# Design review: a minibinder against a Myxococcota carrier domain

## The starting design and how it sits

The starting design is a 64-residue minibinder directed at a carrier domain-containing protein from Myxococcota.

Target sequence: MTSASFGDAMTTYDETLQVTTEILKKHVDGDRTIRPNDHIQNDLGLDSLGVMELVADIEDRFHVTIPNDVLTDISTVEDVAKALVKLKAADQSASA

Starting binder sequence: SPMSVEEYRRAYEELRKMGDEEKKKRLARRAIEIIEEALADPDISPDDKEELEKIRKELEELVN

Folding the sequences together gives this model.
């Protein structure tokens, strides 16, 4: 019987989610706790311009271009993180 | 879900008030791209098409 102690090392997804959450705090009023399953518009109160501003800040931070169909389909905070991981993988392939 | 015509109009009105000129132009360029994709939809109503074309022109003024 053994217990393994896991450090605080973060996966690519976890790092992306953390950074996305930090960026999103600039667009949400107050010290609200932001959770991965929060809906960006319905729960966090961003309107369509707010989503576009969020996306622009994310693109700058992660050095990616978010396609318009991905942008218009964004719903939850974790959906953004999942999309970013996928886009970073696709962007590396396109650069080849 | 796609943005409605009203959401584009409202976004333009808020965007032109933005003080950060580089962010304004960048968001205007993105909105233009999204509108062009909406205009390519064969099911778009004539009224929506006309209004989106007007919003696109107004956004193009922000970019220049």

All structures and binding outcomes here come from computation, and none is measured.

The binder meets a mostly helical face of the target with its N-terminal loop and first two helices. In the loop, S1 hydrogen-bonds to the target's D73 through backbone, and M3 rests on the target's S48. On helix 1, E7 hydrogen-bonds to S48, R10 pairs with D47, and E14 and L15 lie against L49.

On helix 2, R26 forms salt bridges with the target's E59 and D60, and L27 covers M52 and E53. R30 reaches E59 and the stretch from I66 to L71, I34 sits on N68, L71 and T72, and E33 and E37 hydrogen-bond to N68.

Of the residues named here, those numbered 39 or above are the target's and the rest are the binder's. Each variant is built on and compared with the incumbent, the best design up to that point.

## The two helices and the acidic patches

Carrying L27V, the design is predicted to be a weaker binder than the incumbent. Valine still touches the target's M52 and E53, and A31 gains contact with M52, but I34 loses N68 and T72. The shorter, branched side chain may shift how helix 2 seats itself. Leucine stays.

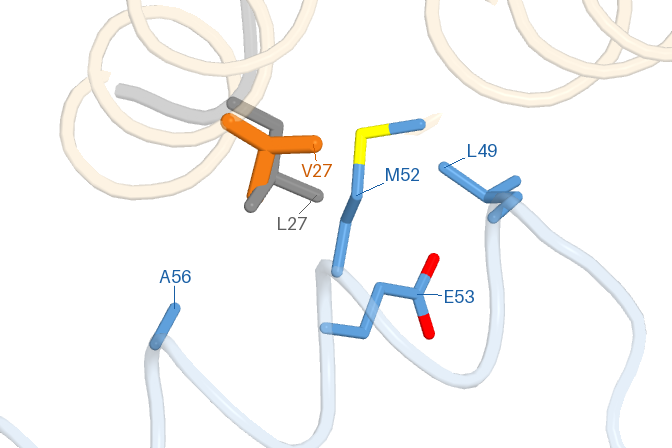
L27V beside the target's L49, M52, E53 and A56, with the old side chain gray, the new one orange and target residues blue. These views use one predicted model apiece and draw its polar contacts as dashes; the text counts only contacts that most of the models share.

What R26F produces is far weaker predicted binding. Arginine lies on the target's A56, hydrogen-bonds to its backbone and pairs with E59 and D60. With phenylalanine, the binder has no reliable modelled placement. A rigid, nonpolar ring seems a poor match for this acidic patch, and arginine remains.

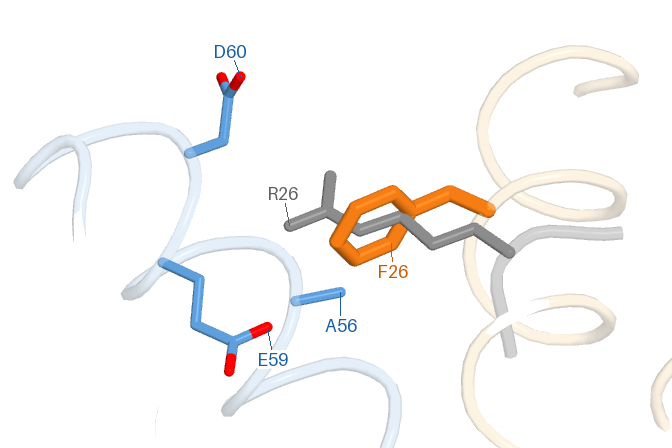
R26F near the target's A56, E59 and D60.

Carrying R10K, the binder forms a predicted interaction that roughly matches the incumbent's. Lysine keeps both the positive charge and the salt bridge to the target's D47. With no clear gain, the mutation is set aside.

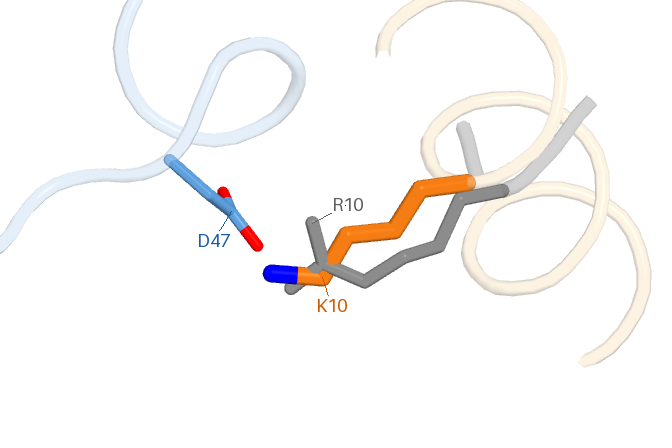
R10K with the target's D47.

With R10N, the binder is again expected to bind about as strongly as the incumbent. The short, neutral asparagine holds no lasting contact with the target, and E37 also loses its packing on N68. The bridge from position 10 to D47 therefore appears to contribute little. R10 is retained.

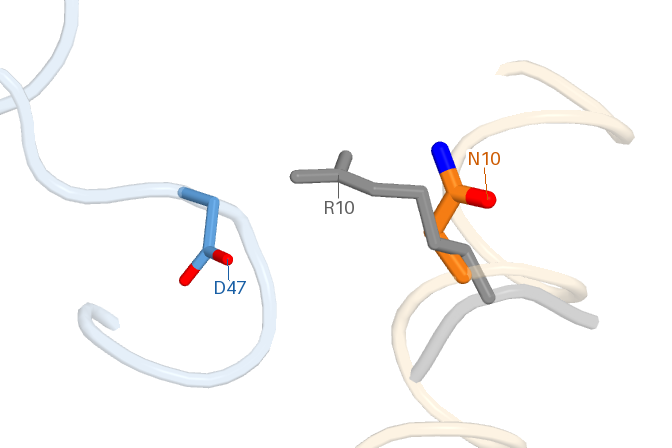
R10N and the target's D47.

R30K is predicted to make the binder a far looser one. Arginine packs against the target's M52, N68 and L71, pairs with E59, and hydrogen-bonds to N68 and the I66 backbone. The lysine variant cannot be placed with confidence. Charge alone is evidently insufficient, perhaps because arginine's flat guanidinium group can serve several partners at once. R30 stays.

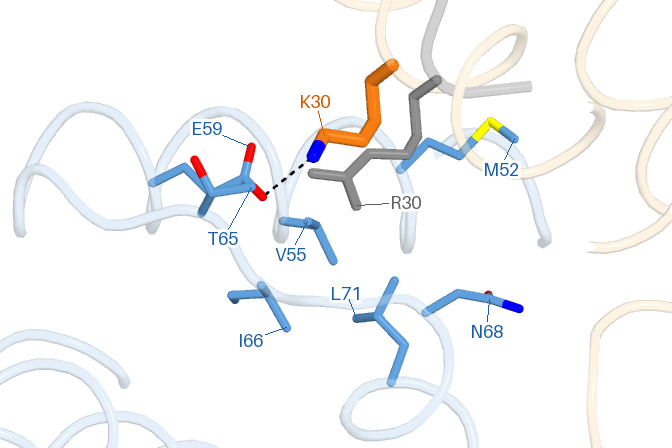
R30K among the target's M52, V55, E59, T65, I66, N68 and L71.

## The N-terminal loop and the S48–T72 surface

Carrying M3F, the design is predicted to be a stronger binder than the incumbent. Methionine packs only on the target's S48, whereas phenylalanine also reaches V51, L71 and T72. Elsewhere, E7 gains a backbone hydrogen bond with S48, and A31 picks up M52 as R30 leaves it. The broad ring plausibly covers a largely nonpolar surface that methionine leaves open. This variant becomes the incumbent.

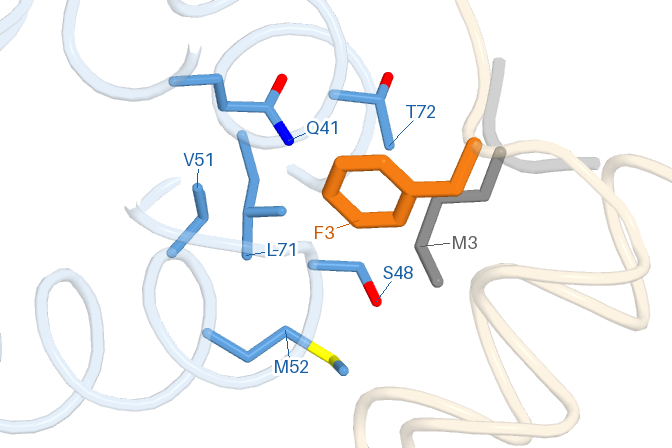
M3F against the target's Q41, S48, V51, M52, L71 and T72.

## The contacts around A56 and L49

R26L produces weaker predicted binding. Leucine only grazes the target's A56 and cannot replace arginine's hydrogen bond or salt bridges. F3 gains M52 and A11 gains L49, but F3 and R30 both lose L71, and I34 loses T72. A purely nonpolar side chain again seems ill suited here, and the mutation is dropped.

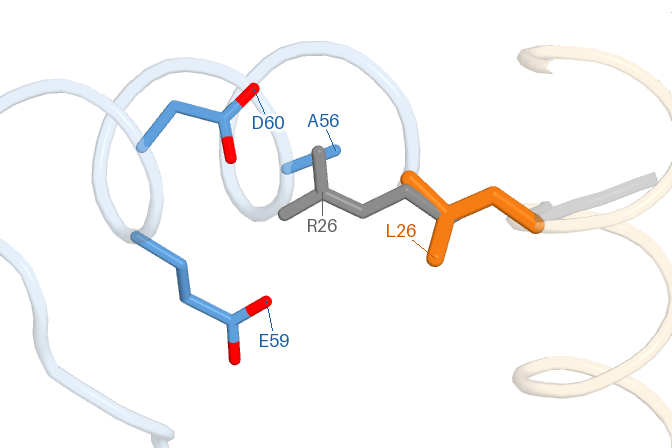
R26L near the target's A56, E59 and D60.

Carrying L15F, the binder forms a modelled interaction far weaker than the incumbent's. Phenylalanine keeps leucine's contact with the target's L49 and adds M52, which F3 now touches too. These added contacts do not explain the loss, though the ring may be too bulky for the space. L15 is kept.

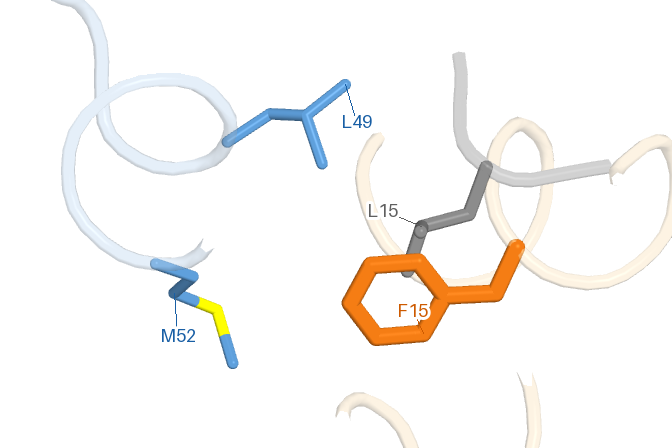
L15F with the target's L49 and M52.

The R26Y variant is predicted to bind more weakly than the incumbent. Tyrosine rests on the target's A56 but makes neither the backbone hydrogen bond nor the salt bridges to E59 and D60. Its bulk apparently does not compensate, so arginine stays.

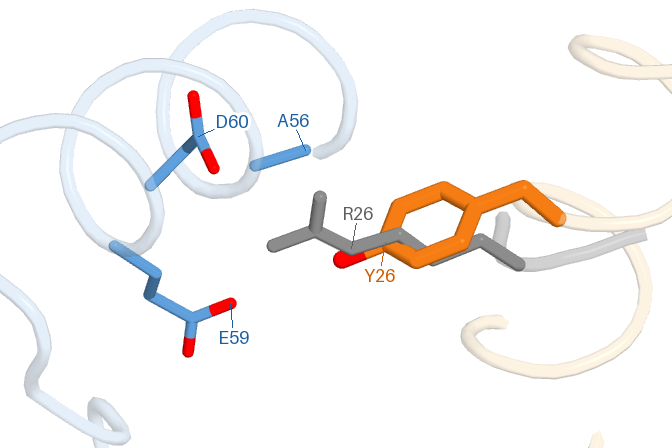
R26Y beside the target's A56, E59 and D60.

L15P is expected to leave the binder far looser than the incumbent. Where leucine sits against the target's L49, proline yields no trustworthy bound structure. Proline lacks a backbone amide hydrogen and may distort helix 1, besides removing leucine's packing. It is not adopted.

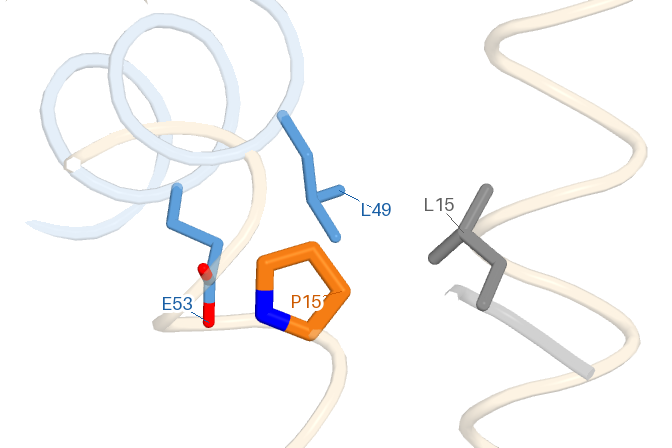
L15P laid onto the earlier design's pose, with the target's L49 and E53.

## The loop and helix 2 around N68 and T72

Carrying P2Y, the binder differs little in predicted strength from the incumbent. Proline just brushes the target's T72, while tyrosine packs on Q41 and hydrogen-bonds to the I74 backbone. These new contacts at the edge bring no evident benefit, and P2 remains.

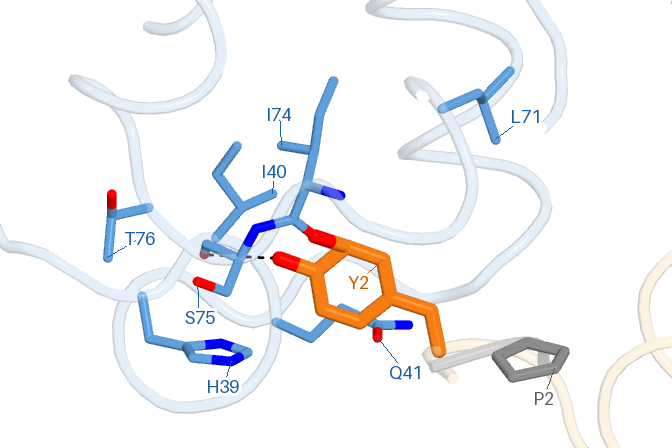
P2Y with the old binder laid onto the new pose, showing the target's H39, I40, Q41, L71, I74, S75 and T76.

What E37N produces is essentially unaltered predicted binding. Glutamate hydrogen-bonds to and packs on the target's N68, which the shorter asparagine hardly reaches. R30 regains M52, while F3 loses L71 and I34 loses N68 and T72. The E37 contact looks dispensable, but the incumbent stands.

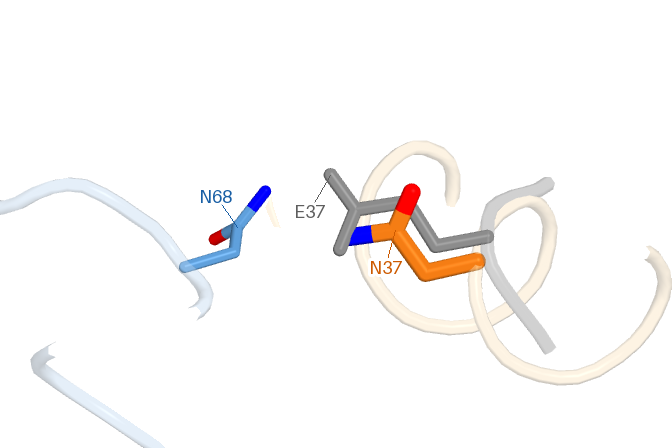
E37N with the target's N68.

Carrying F3H, the binder forms a weaker computed interaction than the incumbent does. Histidine keeps only T72 of phenylalanine's partners, giving up the target's S48, V51 and L71. E7 still hydrogen-bonds to S48, though no longer through backbone. The smaller, more polar ring probably covers this surface less well, and F3 stays.

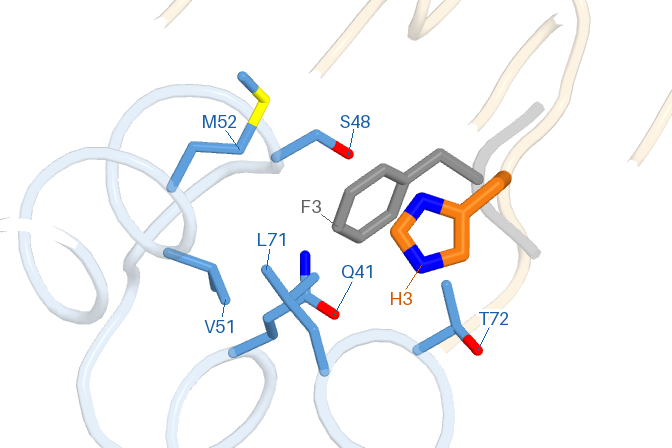
F3H against the target's Q41, S48, V51, M52, L71 and T72.

## The D47–V51 stretch and the A56 patch

The L15R variant is expected to bind far more weakly than the incumbent. Leucine's contact with the target's L49 gives way to a complex that cannot be modelled confidently. A long, charged side chain presumably fits badly at this nonpolar spot, and leucine is retained.

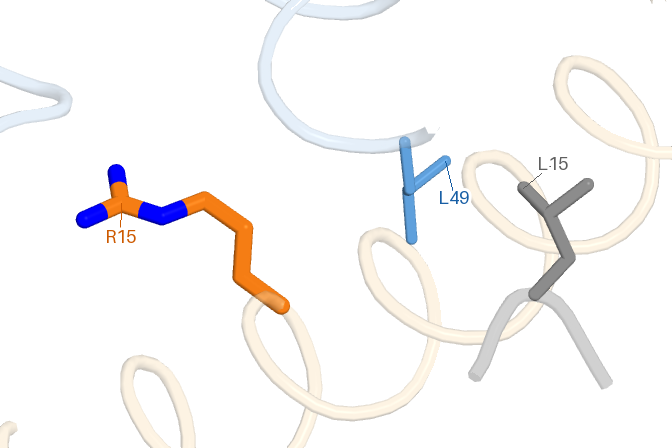
L15R laid onto the earlier design's pose, with the target's L49.

E14Y is predicted to make the binder looser than the incumbent, in which glutamate now only skims the target's L49. Tyrosine packs on L49, and new packing also appears between E7 and S48 and between R30 and M52. Nothing in these contacts accounts for the decline. The mutation is discarded.

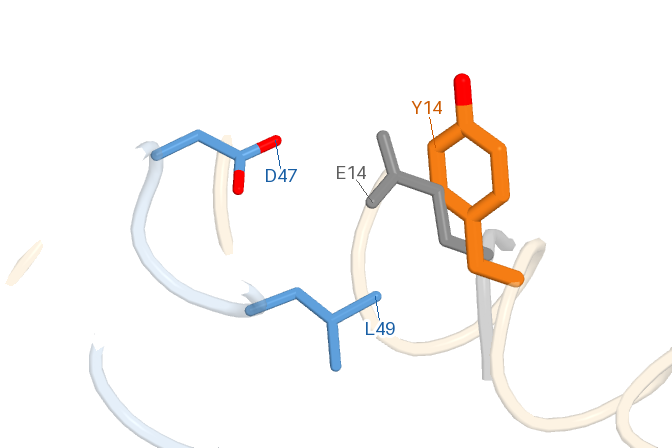
E14Y near the target's D47 and L49.

Carrying F3L, the design is expected to be a much weaker binder than the incumbent. Leucine scarcely touches the target's S48 and misses V51, L71 and T72. M18 gains E53, but E7 loses its backbone hydrogen bond, A31 loses M52 and I34 loses L71. Hydrophobicity alone seems insufficient without the reach and flat face of phenylalanine, which stays.

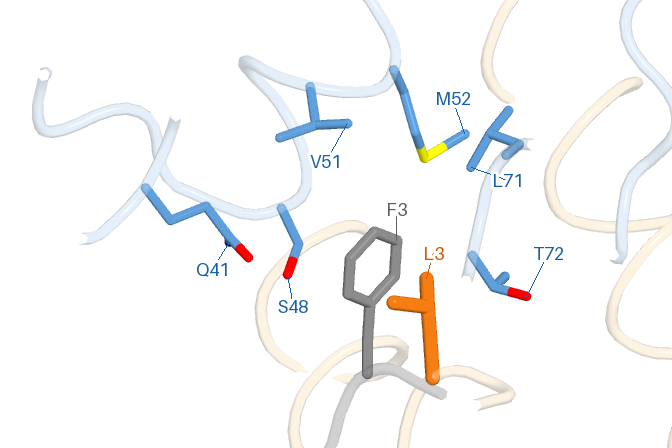
F3L against the target's Q41, S48, V51, M52, L71 and T72.

What E14R produces is tighter predicted binding. Where glutamate makes only glancing contact with the target's L49, arginine packs on it and forms a salt bridge with D47. Since tyrosine also packs on L49 and fares worse, the gain probably comes from replacing a negative charge near D47 with a positive one. This variant becomes the incumbent, carrying M3F as well.

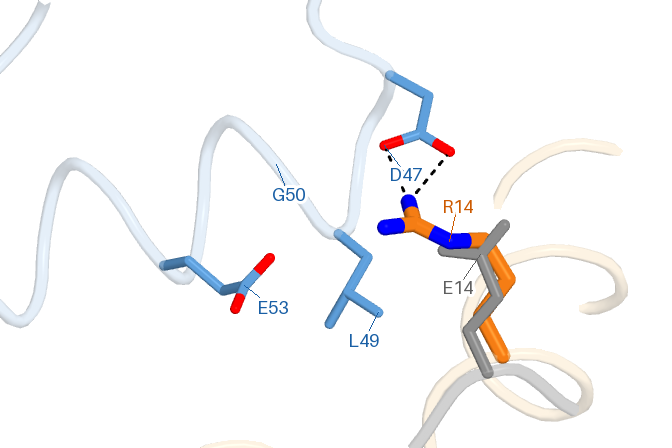
E14R with the target's D47, L49, G50 and E53.

Carrying R26H, the binder forms a predicted interaction about equal to the incumbent's. Histidine only brushes the target's A56, without arginine's hydrogen bond or its salt bridges to E59 and D60, so the contacts do not explain the tie. A compact polar ring may be easier to accommodate than phenylalanine, leucine or tyrosine. Alternatively, R14, absent from those variants, may cushion the loss. R26 is kept.

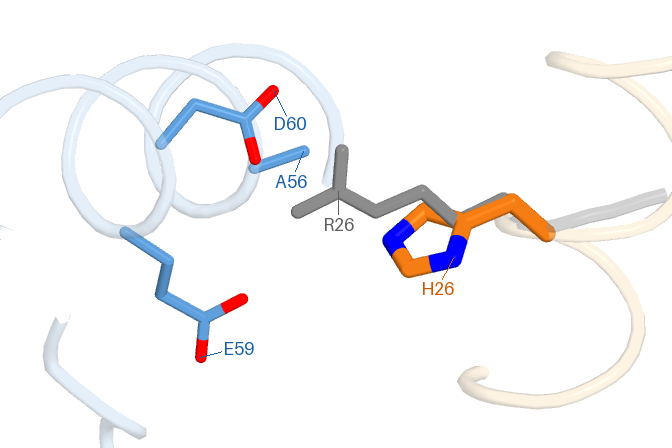
R26H near the target's A56, E59 and D60.

## The whole interface

The best design carries M3F and E14R. It is predicted to bind far better than the starting design, and its interface is modelled with confidence.

Final binder sequence: SPFSVEEYRRAYERLRKMGDEEKKKRLARRAIEIIEEALADPDISPDDKEELEKIRKELEELVN

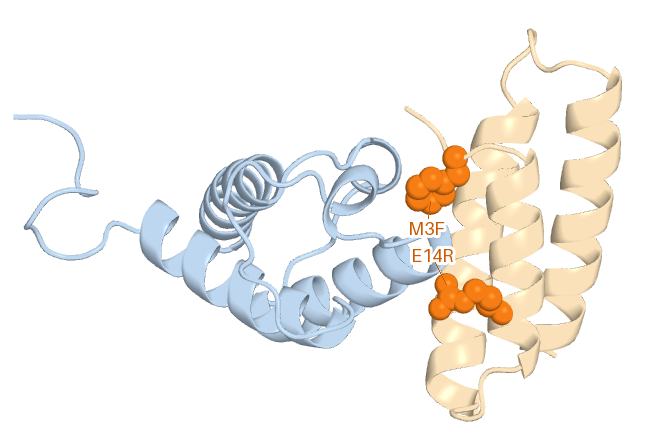
The whole final complex, with the target pale blue, the binder pale orange and the side chains that differ from the start as orange spheres.

## What this target wants from a binder

The predictions favor a nonpolar center flanked by arginines that meet the target's acidic residues. Binder position 3 does best with phenylalanine spanning the target's S48, V51, L71 and T72. Position 14 favors arginine, which lies along L49 and pairs with D47. Position 30 needs arginine to link E59, I66 and N68, and lysine is no substitute. Leucine is preferred at 27, over M52 and E53, and at 15, even though L15 is not among the final model's main contacts.

Arginine is also the safest choice at 26, although histidine is tolerated in the design carrying R14. Positions 2, 10 and 37 accept the substitutions tried with little predicted effect.

The predictions argue against histidine or leucine at 3, tyrosine at 14, phenylalanine, proline or arginine at 15, phenylalanine, leucine or tyrosine at 26, and valine at 27. Extra contacts alone are a poor guide, since L15F and E14Y both add them and both lower the predicted binding strength.